Substitutions in a nanobody against a bacterial DUF2867 protein

The target is a bacterial DUF2867 domain-containing protein, or possibly one domain of it.

Target sequence: MTSALDRLLPRYQFVERHRIVVRAAPDAAFVAIEAVDLSDSKIAQGFMAVWRILARLFIKNLPERSMRVGDFIPLLREPPRDLVRGLITGTARRSWTADEFAAHTAPGLKLAWGFSVTDLGDGHCRIDTETRVLCCDAKTKRWFNFYWLVIRLPSGLIRLDMLRITKQSVERG

Starting nanobody, numbered sequentially along the chain: QVQLQESGGGLVQAGGSLRLSCAASGNTFIIRKMGWYRQAPGKEREFVAAILRDGYSAYADSVKGRFTISRDNAKNTVYLQMNSLKPEDTAVYYCASNAKGYWGQGTQVTVSS

The predicted pose of the binder on its target:
């Protein structure tokens, strides 16, 4: 199910998993997954607004990466089954192969956000999403430990809302 | 802000064909997906077909093999070629963008026996 993530980011300190069942063929579910963006979620928009305020007050000169789909590194795309996107902090580089992403160890954070589609039969499929985070150095890990305490619940709510929007999109729009 | 304008609906006999068009205007670079939904009288709106910017497409099982979605990215226009039409295909067809995006006003397709 998430064997693509095992190849791209096998080691991680933080992980988040969610799933939903949709009444759709795998191809349609995959198209719906690719059509959803963080800007479609009012929950995500609210948390990003709060984040901008906090970043302005507490995190000088740390670039905030947008959570829009276009800002993620495309790591794997195998329709209708698998989609993996990545994020690497500490670099302006936007083009990465899967092997380069897996091998990257410079200080900072690596994130892989994967979706899988499983055909359940009878016109239904299950969408699984998994996000893995690897902190590549001790300083980043210490910061992310505190960050994670703050954003764990909001992050889960955002992912569930995105799955809900995906389901609505593929079933009736 | 994206505006969607459908065209090409009408009346056709069973077995016939129609081609629907949906032209997008405004801030079209934000469009990741364009697609078609339909709503027959007394029924819930249902997914028909969708196409991604790179051309990958998907269809509802009820229309596979009869309908073809295609895209002209230069014109920001999506087409739905509907062949072998059945009376069951009678509905208002709506163009939509993205998962939670913009909708057209709809175009009536009526398939007579």
């Amino acid at each position: 199910m998430t064997s693509a993530l095992d190849r791209l980011l096998p080691r991680y300190q933080f992980v988040e998993r969610h799933r939903i069942v949709v009444r759709a063929a795998p191809d349609a579910a995959f198209v719906a997954i690719e059509a959803v963006d963080l800007s479609d979620s009012k929950i995500a928009q609210g948390f990003m607004a709060v984040w901008r305020i906090l970043a302005r007050l507490f995190i000088k000169n740390l670039p905030e990466r947008s959570m829009r789909v276009g800002d993620f590194i495309p790591l794997l795309r195998e329709p209708p089954r698998d989609l993996v996107r990545g994020l690497i902090t500490g670099t302006a580089r936007r083009s990465w192969t899967a092997d380069e992403f897996a091998a990257h160890t410079a200080p900072g954070l690596k994130l892989a956000w994967g979706f899988s589609v499983t055909d359940l039969g009878d016109g239904h499929c299950r969408i699984d999403t998994e996000t893995r985070v690897l902190c590549c150095d001790a300083k980043t890990k210490r910061w992310f430990n505190f960050y994670w305490l703050v954003i764990r619940l909001p992050s889960g709510l955002i992912r569930l809302d995105m799955l809900r929007i995906t389901k609505q999109s593929v079933e009736r729009g | 802000q994206v505006q969607l304008q459908e065209s090409g609906g009408g009346l056709v006999q069973a077995g016939g064909s129609l081609r629907l068009s949906c032209a997008a205007s405004g801030n079209t670079f934000i469009i990741r997906k364009m697609g078609w939904y339909r709503q027959a009288p007394g029924k819930e709106r249902e997914f028909v077909a969708a196409i991604l910017r790179d051309g990958y497409s998907a269809y509802a099982d009820s229309v596979k093999g009869r309908f073809t979605i295609s895209r002209d990215n230069a014109k920001n226009t999506v087409y739905l070629q509907m062949n072998s039409l059945k009376p069951e295909d009678t509905a208002v067809y709506y163009c939509a963008s993205n998962a939670k995006g913009y909708w057209g006003q709809g175009t009536q397709v009526t398939v007579s026996s």

Nothing here rests on a binding measurement: every structure and every outcome is a computed prediction.

1. How does changing the binder's tyrosine 56 to phenylalanine affect binding relative to the template, the best design so far, which for now is the starting nanobody? Result: the variant is predicted to bind much more weakly. Tyr56, in CDR2, rests against the target's Val31 and Pro79. Phenylalanine keeps those contacts and also reaches Phe30, so the contacts do not explain the loss. The only chemical difference is the hydroxyl, which suggests that it matters, although no hydrogen bond from it is evident.

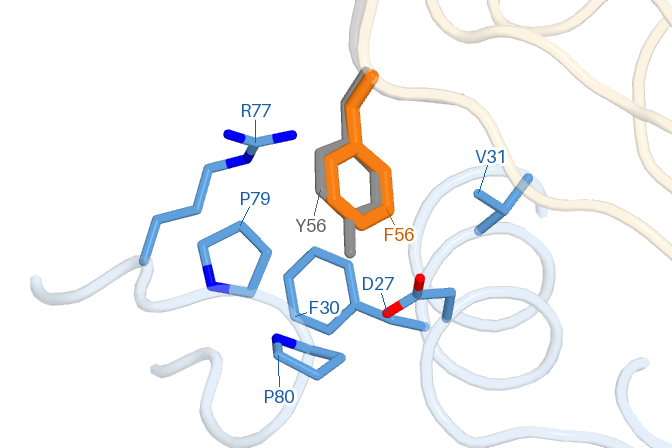
Tyrosine 56 to phenylalanine beside the target's Phe30, Val31 and Pro79, with the old side chain in gray, the new one in orange and target residues in blue. Throughout, dashed lines are the polar contacts of just the one model drawn; the description keeps to bonds found in a majority of the models.

2. Is leucine 52 to threonine a gain or a loss for binding? Result: a large predicted loss. The binder's Leu52, also in CDR2, lies across Val31 and Glu34 on a target helix. Threonine still meets Val31 but no longer reaches Glu34. A shorter, more polar side chain probably covers this patch less well.

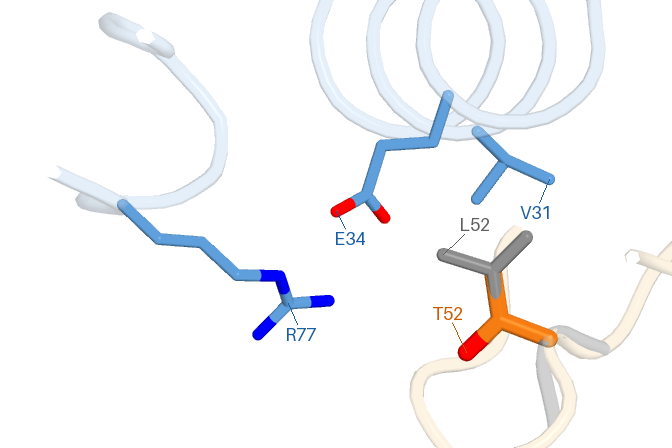
Leucine 52 to threonine, with the target's Val31, Glu34 and Arg77.

3. True or false: compared with the template, arginine 32 to leucine changes binding very little. Result: true, as modelled, and the template stays as it is. In CDR1, Arg32 forms a salt bridge with the target's Asp40, hydrogen-bonds to the backbone of Ala35, and touches Ala35 and Asp37. Leucine keeps only the nonpolar contact with Ala35. The arginine's polar bonds may be worth little overall, as often happens when water competes for the same groups.

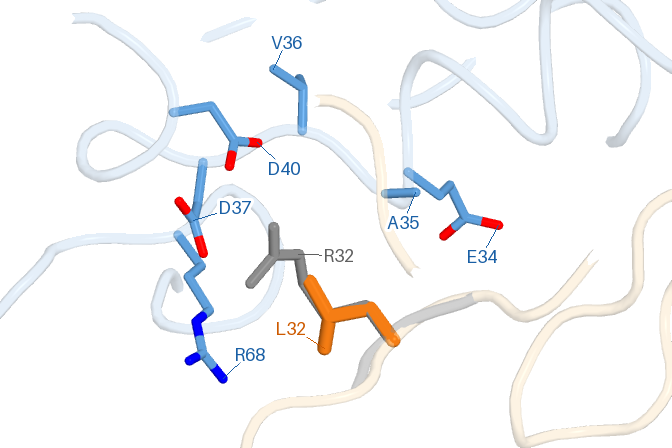
Arginine 32 to leucine, near the target's Ala35, Asp37 and Asp40.

4. Would you keep or drop leucine 52 to arginine? Result: drop it, since predicted binding suffers badly. The variant cannot be placed reliably on the target, so its contacts are unknown. Arginine might seem a natural partner for the target's Glu34, but the binder's leucine also covers Val31. A long, charged side chain is probably a poor substitute over that hydrophobic surface.

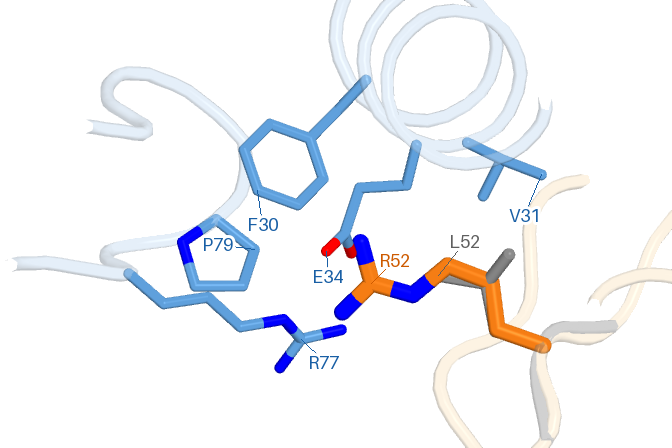
Leucine 52 to arginine, overlaid on the template's pose, with the target's Val31, Glu34 and Arg77.

5. Does alanine 58 to threonine damage the interface? Result: yes, binding is expected to suffer greatly. The binder's Ala58, in CDR2, sits against Asp27, Ala28 and Val31 of the target helix. With threonine, no dependable binding position emerges. The likely reason is space, since threonine branches close to the backbone, where a methyl group already meets the target.

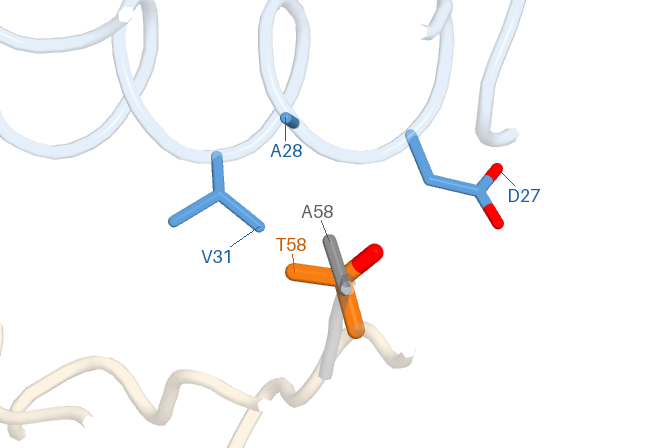
Alanine 58 to threonine, facing the target's Asp27, Ala28 and Val31.

6. Does alanine 50 to valine help or harm binding? Result: it does considerable harm in the prediction. Ala50, at the start of the binder's CDR2, only grazes the target's Val31. Valine could in principle make more of that contact, but the modelled complex becomes uncertain. The slight original contact explains little, though there may be no room for the extra methyl groups.

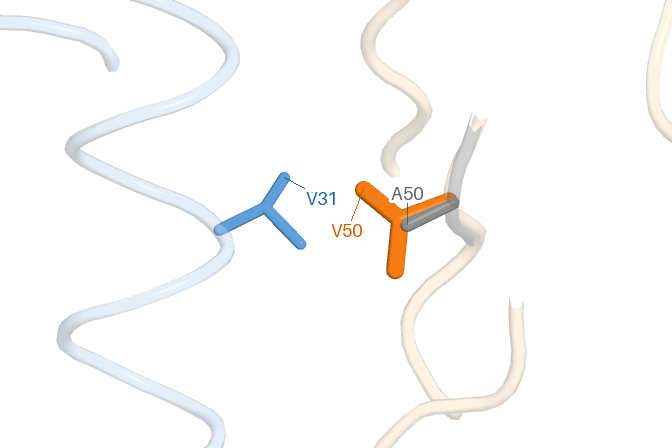
Alanine 50 to valine, superimposed on the template's pose beside the target's Val31.

7. How does a variant combining leucine 52 to arginine, tyrosine 56 to histidine and alanine 99 to asparagine compare with the template? Result: it is predicted to bind far more weakly. In the template, Leu52 and Tyr56 both cover the target's Val31, while Ala99 in CDR3 touches Val36. All the replacements are more polar, and the variant has no well-defined position on the target. Arg52 was already costly alone, so we cannot tell whether His56 or Asn99 adds to the damage.

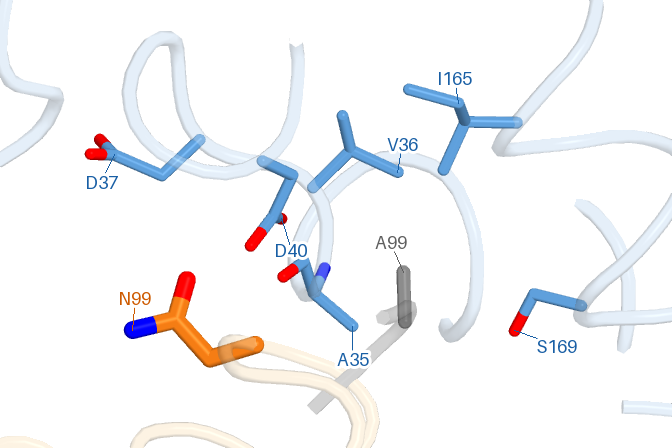
Alanine 99 to asparagine, overlaid on the template's pose, with the target's Ala35, Val36 and Ile165.

8. Is alanine 58 to glycine a gain or a loss? Result: a predicted gain, and this variant becomes the template. Without the methyl group, the binder's residue 58 only brushes the target's Asp27, Ala28 and Val31. New contacts appear elsewhere: framework residue Phe47 now lies against the target's Val170 and forms a backbone-to-backbone hydrogen bond with Glu171. Removing bulk may let the nanobody settle into a better position, which would also fit the loss with threonine.

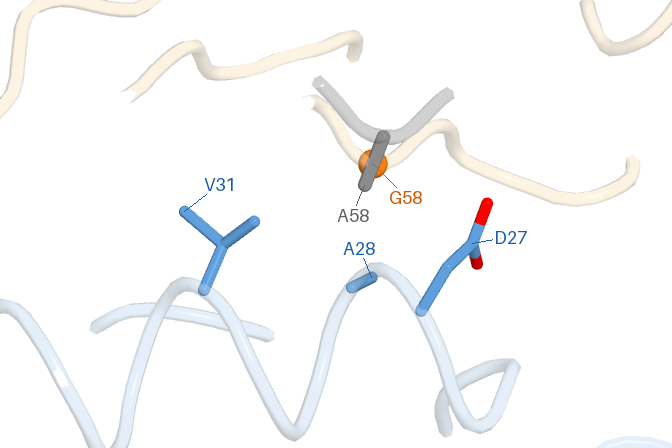
Alanine 58 to glycine, opposite the target's Asp27, Ala28 and Val31.

9. True or false: aspartate 54 to glutamate, serine 57 to tyrosine and glycine 58 to proline together change binding very little. Result: false; predicted binding deteriorates sharply. The template's Asp54 forms a salt bridge with the target's Arg77, while Ser57 and Gly58 skim the helix around Asp27 and Val31. The variant's placement is unreliable. Glutamate keeps the charge but lengthens its reach, tyrosine adds a large ring, and proline constrains the backbone where small residues have done best. Any of these CDR2 substitutions could be responsible.

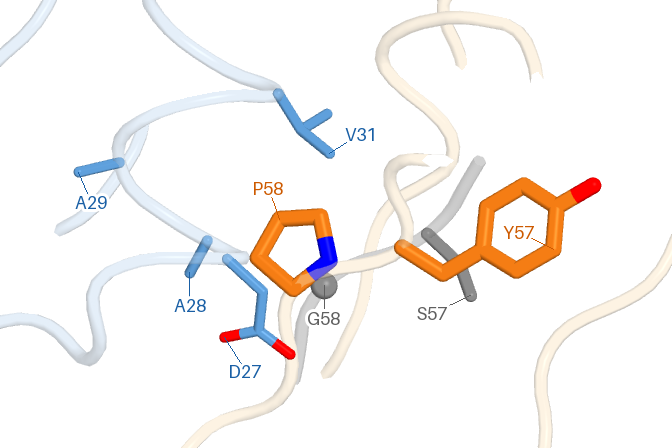
Glycine 58 to proline and serine 57 to tyrosine, set onto the template's pose, with the target's Asp27, Ala28 and Val31.

10. Would you keep or drop tyrosine 56 to lysine, serine 57 to leucine and tyrosine 59 to asparagine, made together? Result: drop them, because computed binding falls steeply. In this template, Tyr56 contacts the target's Asp27, Phe30, Val31 and Pro79. Its neighbours contribute only light touches, Ser57 near Asp27 and Val31, and Tyr59 near Ala25, Asp27 and Ala28. No trustworthy complex emerges for the variant. Trading an aromatic ring for a charged chain over a mostly nonpolar patch is a plausible cause, but this variant does not isolate it.

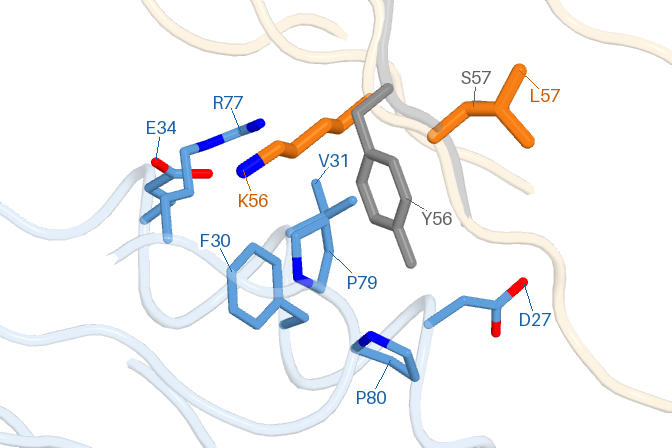
Tyrosine 56 to lysine and serine 57 to leucine, overlaid on the template's pose, with the target's Asp27, Phe30, Val31 and Pro79.

11. Does combining leucine 52 to valine, aspartate 54 to glutamate and glycine 58 to glutamine damage the interface? Result: yes, the predicted damage is severe, and the variant's position on the target is uncertain. Valine is hydrophobic but, like threonine, may be too short to span the target's Val31 and Glu34. Glutamate could shift the salt bridge with Arg77, and glutamine adds bulk beside the helix. The blame cannot be divided among them.

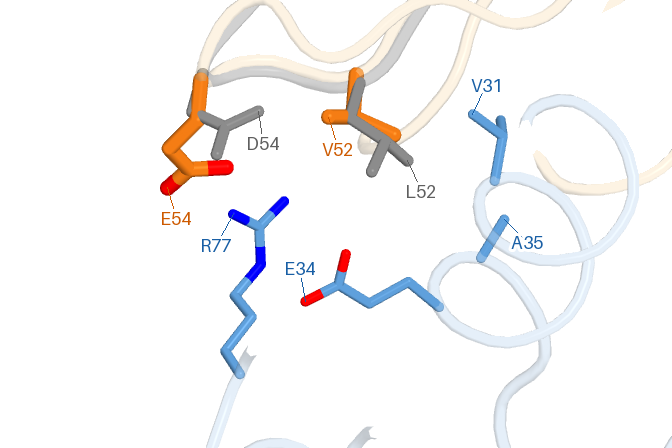
Leucine 52 to valine and aspartate 54 to glutamate, superimposed on the template's pose, with the target's Val31, Glu34 and Arg77.

12. Do arginine 32 to lysine, glycine 58 to valine and tyrosine 59 to lysine, taken together, help or harm binding? Result: they are predicted to harm it greatly. There is no reliable model of the new contacts. Lys32 retains the charge that pairs with the target's Asp40, and even leucine was tolerated at that position. Val58 is a stronger suspect, since it branches like the threonine tried earlier. That remains an inference, because the binder also loses the Tyr59 ring at the edge of the interface.

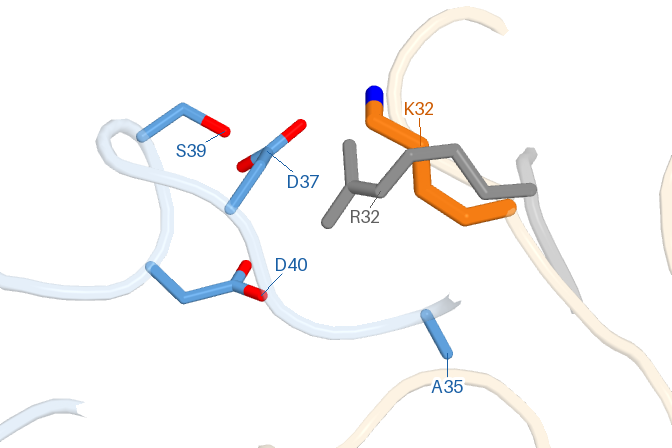
Arginine 32 to lysine, with the target's Ala35, Asp37 and Asp40.

13. How does the leucine 52 to glutamine variant bind compared with the template? Result: much more weakly, by prediction. Glutamine is close to leucine in size, but it brings a polar amide to the target's Val31 and Glu34, and the variant finds no convincing binding position. Taken with the threonine, arginine and valine variants, this suggests that the binder's position 52 needs both leucine's reach and its hydrophobic character.

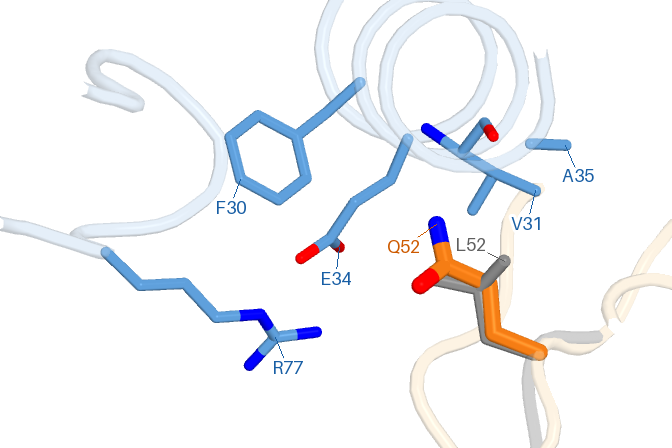
Leucine 52 to glutamine, set onto the template's pose near the target's Val31 and Glu34.

14. Is the combination of alanine 50 to serine, tyrosine 56 to proline and lysine 100 to arginine a gain or a loss? Result: a heavy predicted loss, with the arrangement of the complex left in doubt. Serine puts a hydroxyl near the target's Val31, and proline removes the ring that covered Phe30, Val31 and Pro79. In CDR3, the template's Lys100 touches the target's Ile165 but lies close to the positively charged Arg164, a pairing of like charges that arginine would not relieve. Losing Tyr56 may be enough to explain the result, though the effects are not separated.

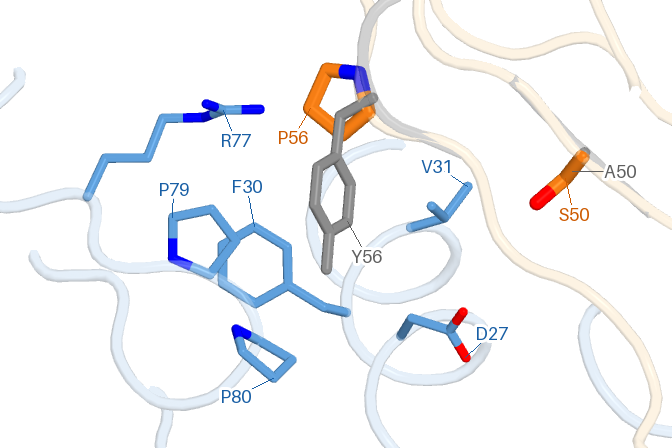
Tyrosine 56 to proline and alanine 50 to serine, overlaid on the template's pose, with the target's Phe30, Val31 and Pro79.

15. True or false: lysine 33 to methionine, alanine 99 to proline and lysine 100 to leucine together change binding very little. Result: false; predicted binding improves, and this variant becomes the template. In CDR1, Met33 keeps the lysine's contacts with the target's Val31 and Ala35 while giving up its hydrogen bond to Ser169. In CDR3, Pro99 touches Ala35 as well as Val36. Leu100 keeps Ile165, reaches Gln168 and Gly173, and removes the positive charge near Arg164. Elsewhere, the binder's Arg45 gains a hydrogen bond to the backbone of Gly173, Phe47 leans against Glu171, and Leu52 extends to Ala35. Nonpolar side chains seem to suit this surface better than lysines, but no single substitution can claim the gain.

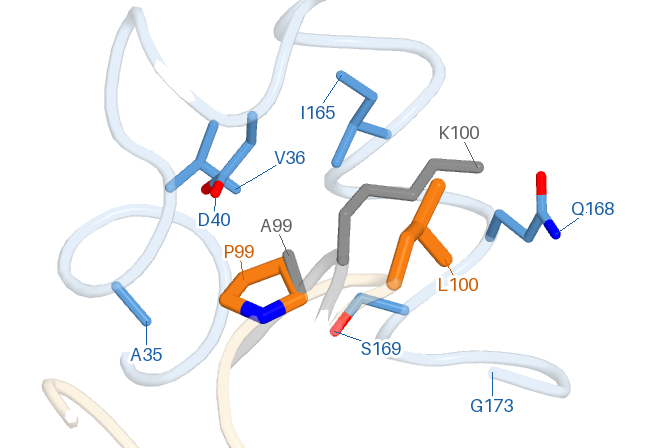
Lysine 100 to leucine and alanine 99 to proline, with the target's Ala35, Val36, Ile165, Gln168 and Gly173.

The best design overall carries Met33, Gly58, Pro99 and Leu100. It is predicted to bind far better than the starting nanobody, and its interface is modelled with confidence.

Final sequence: QVQLQESGGGLVQAGGSLRLSCAASGNTFIIRMMGWYRQAPGKEREFVAAILRDGYSGYADSVKGRFTISRDNAKNTVYLQMNSLKPEDTAVYYCASNPLGYWGQGTQVTVSS

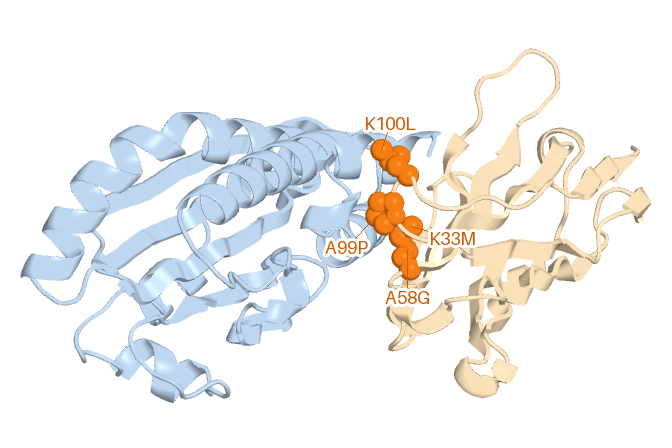
The whole final complex, with the target in pale blue, the binder in pale orange and the side chains that differ from the start as orange spheres.

For this target, the predictions favor a close, largely nonpolar fit around its Val31 and Ala35. On the binder, that means leucine at 52, tyrosine with its hydroxyl at 56, alanine at 50 and glycine at 58. As a set, Met33, Pro99 and Leu100 are favored too, extending the nonpolar cover toward the target's Val36 and Ile165.

The binder's framework holds the target's C-terminal end, with Tyr37, Arg45 and Phe47 hydrogen-bonding to its backbone and Trp103 resting against Gly173. These positions were never varied, so their importance is inferred from the model. Salt bridges join the binder's Asp54, Lys64 and Arg32 to the target's Arg77, Asp27 and Asp40, respectively, although the one from Arg32 appears dispensable.

The predictions argue against added bulk at binder positions 50 and 58, shorter or polar side chains at 52, and replacing Tyr56. More tentatively, they also discourage a positive charge at 100, next to the target's Arg164.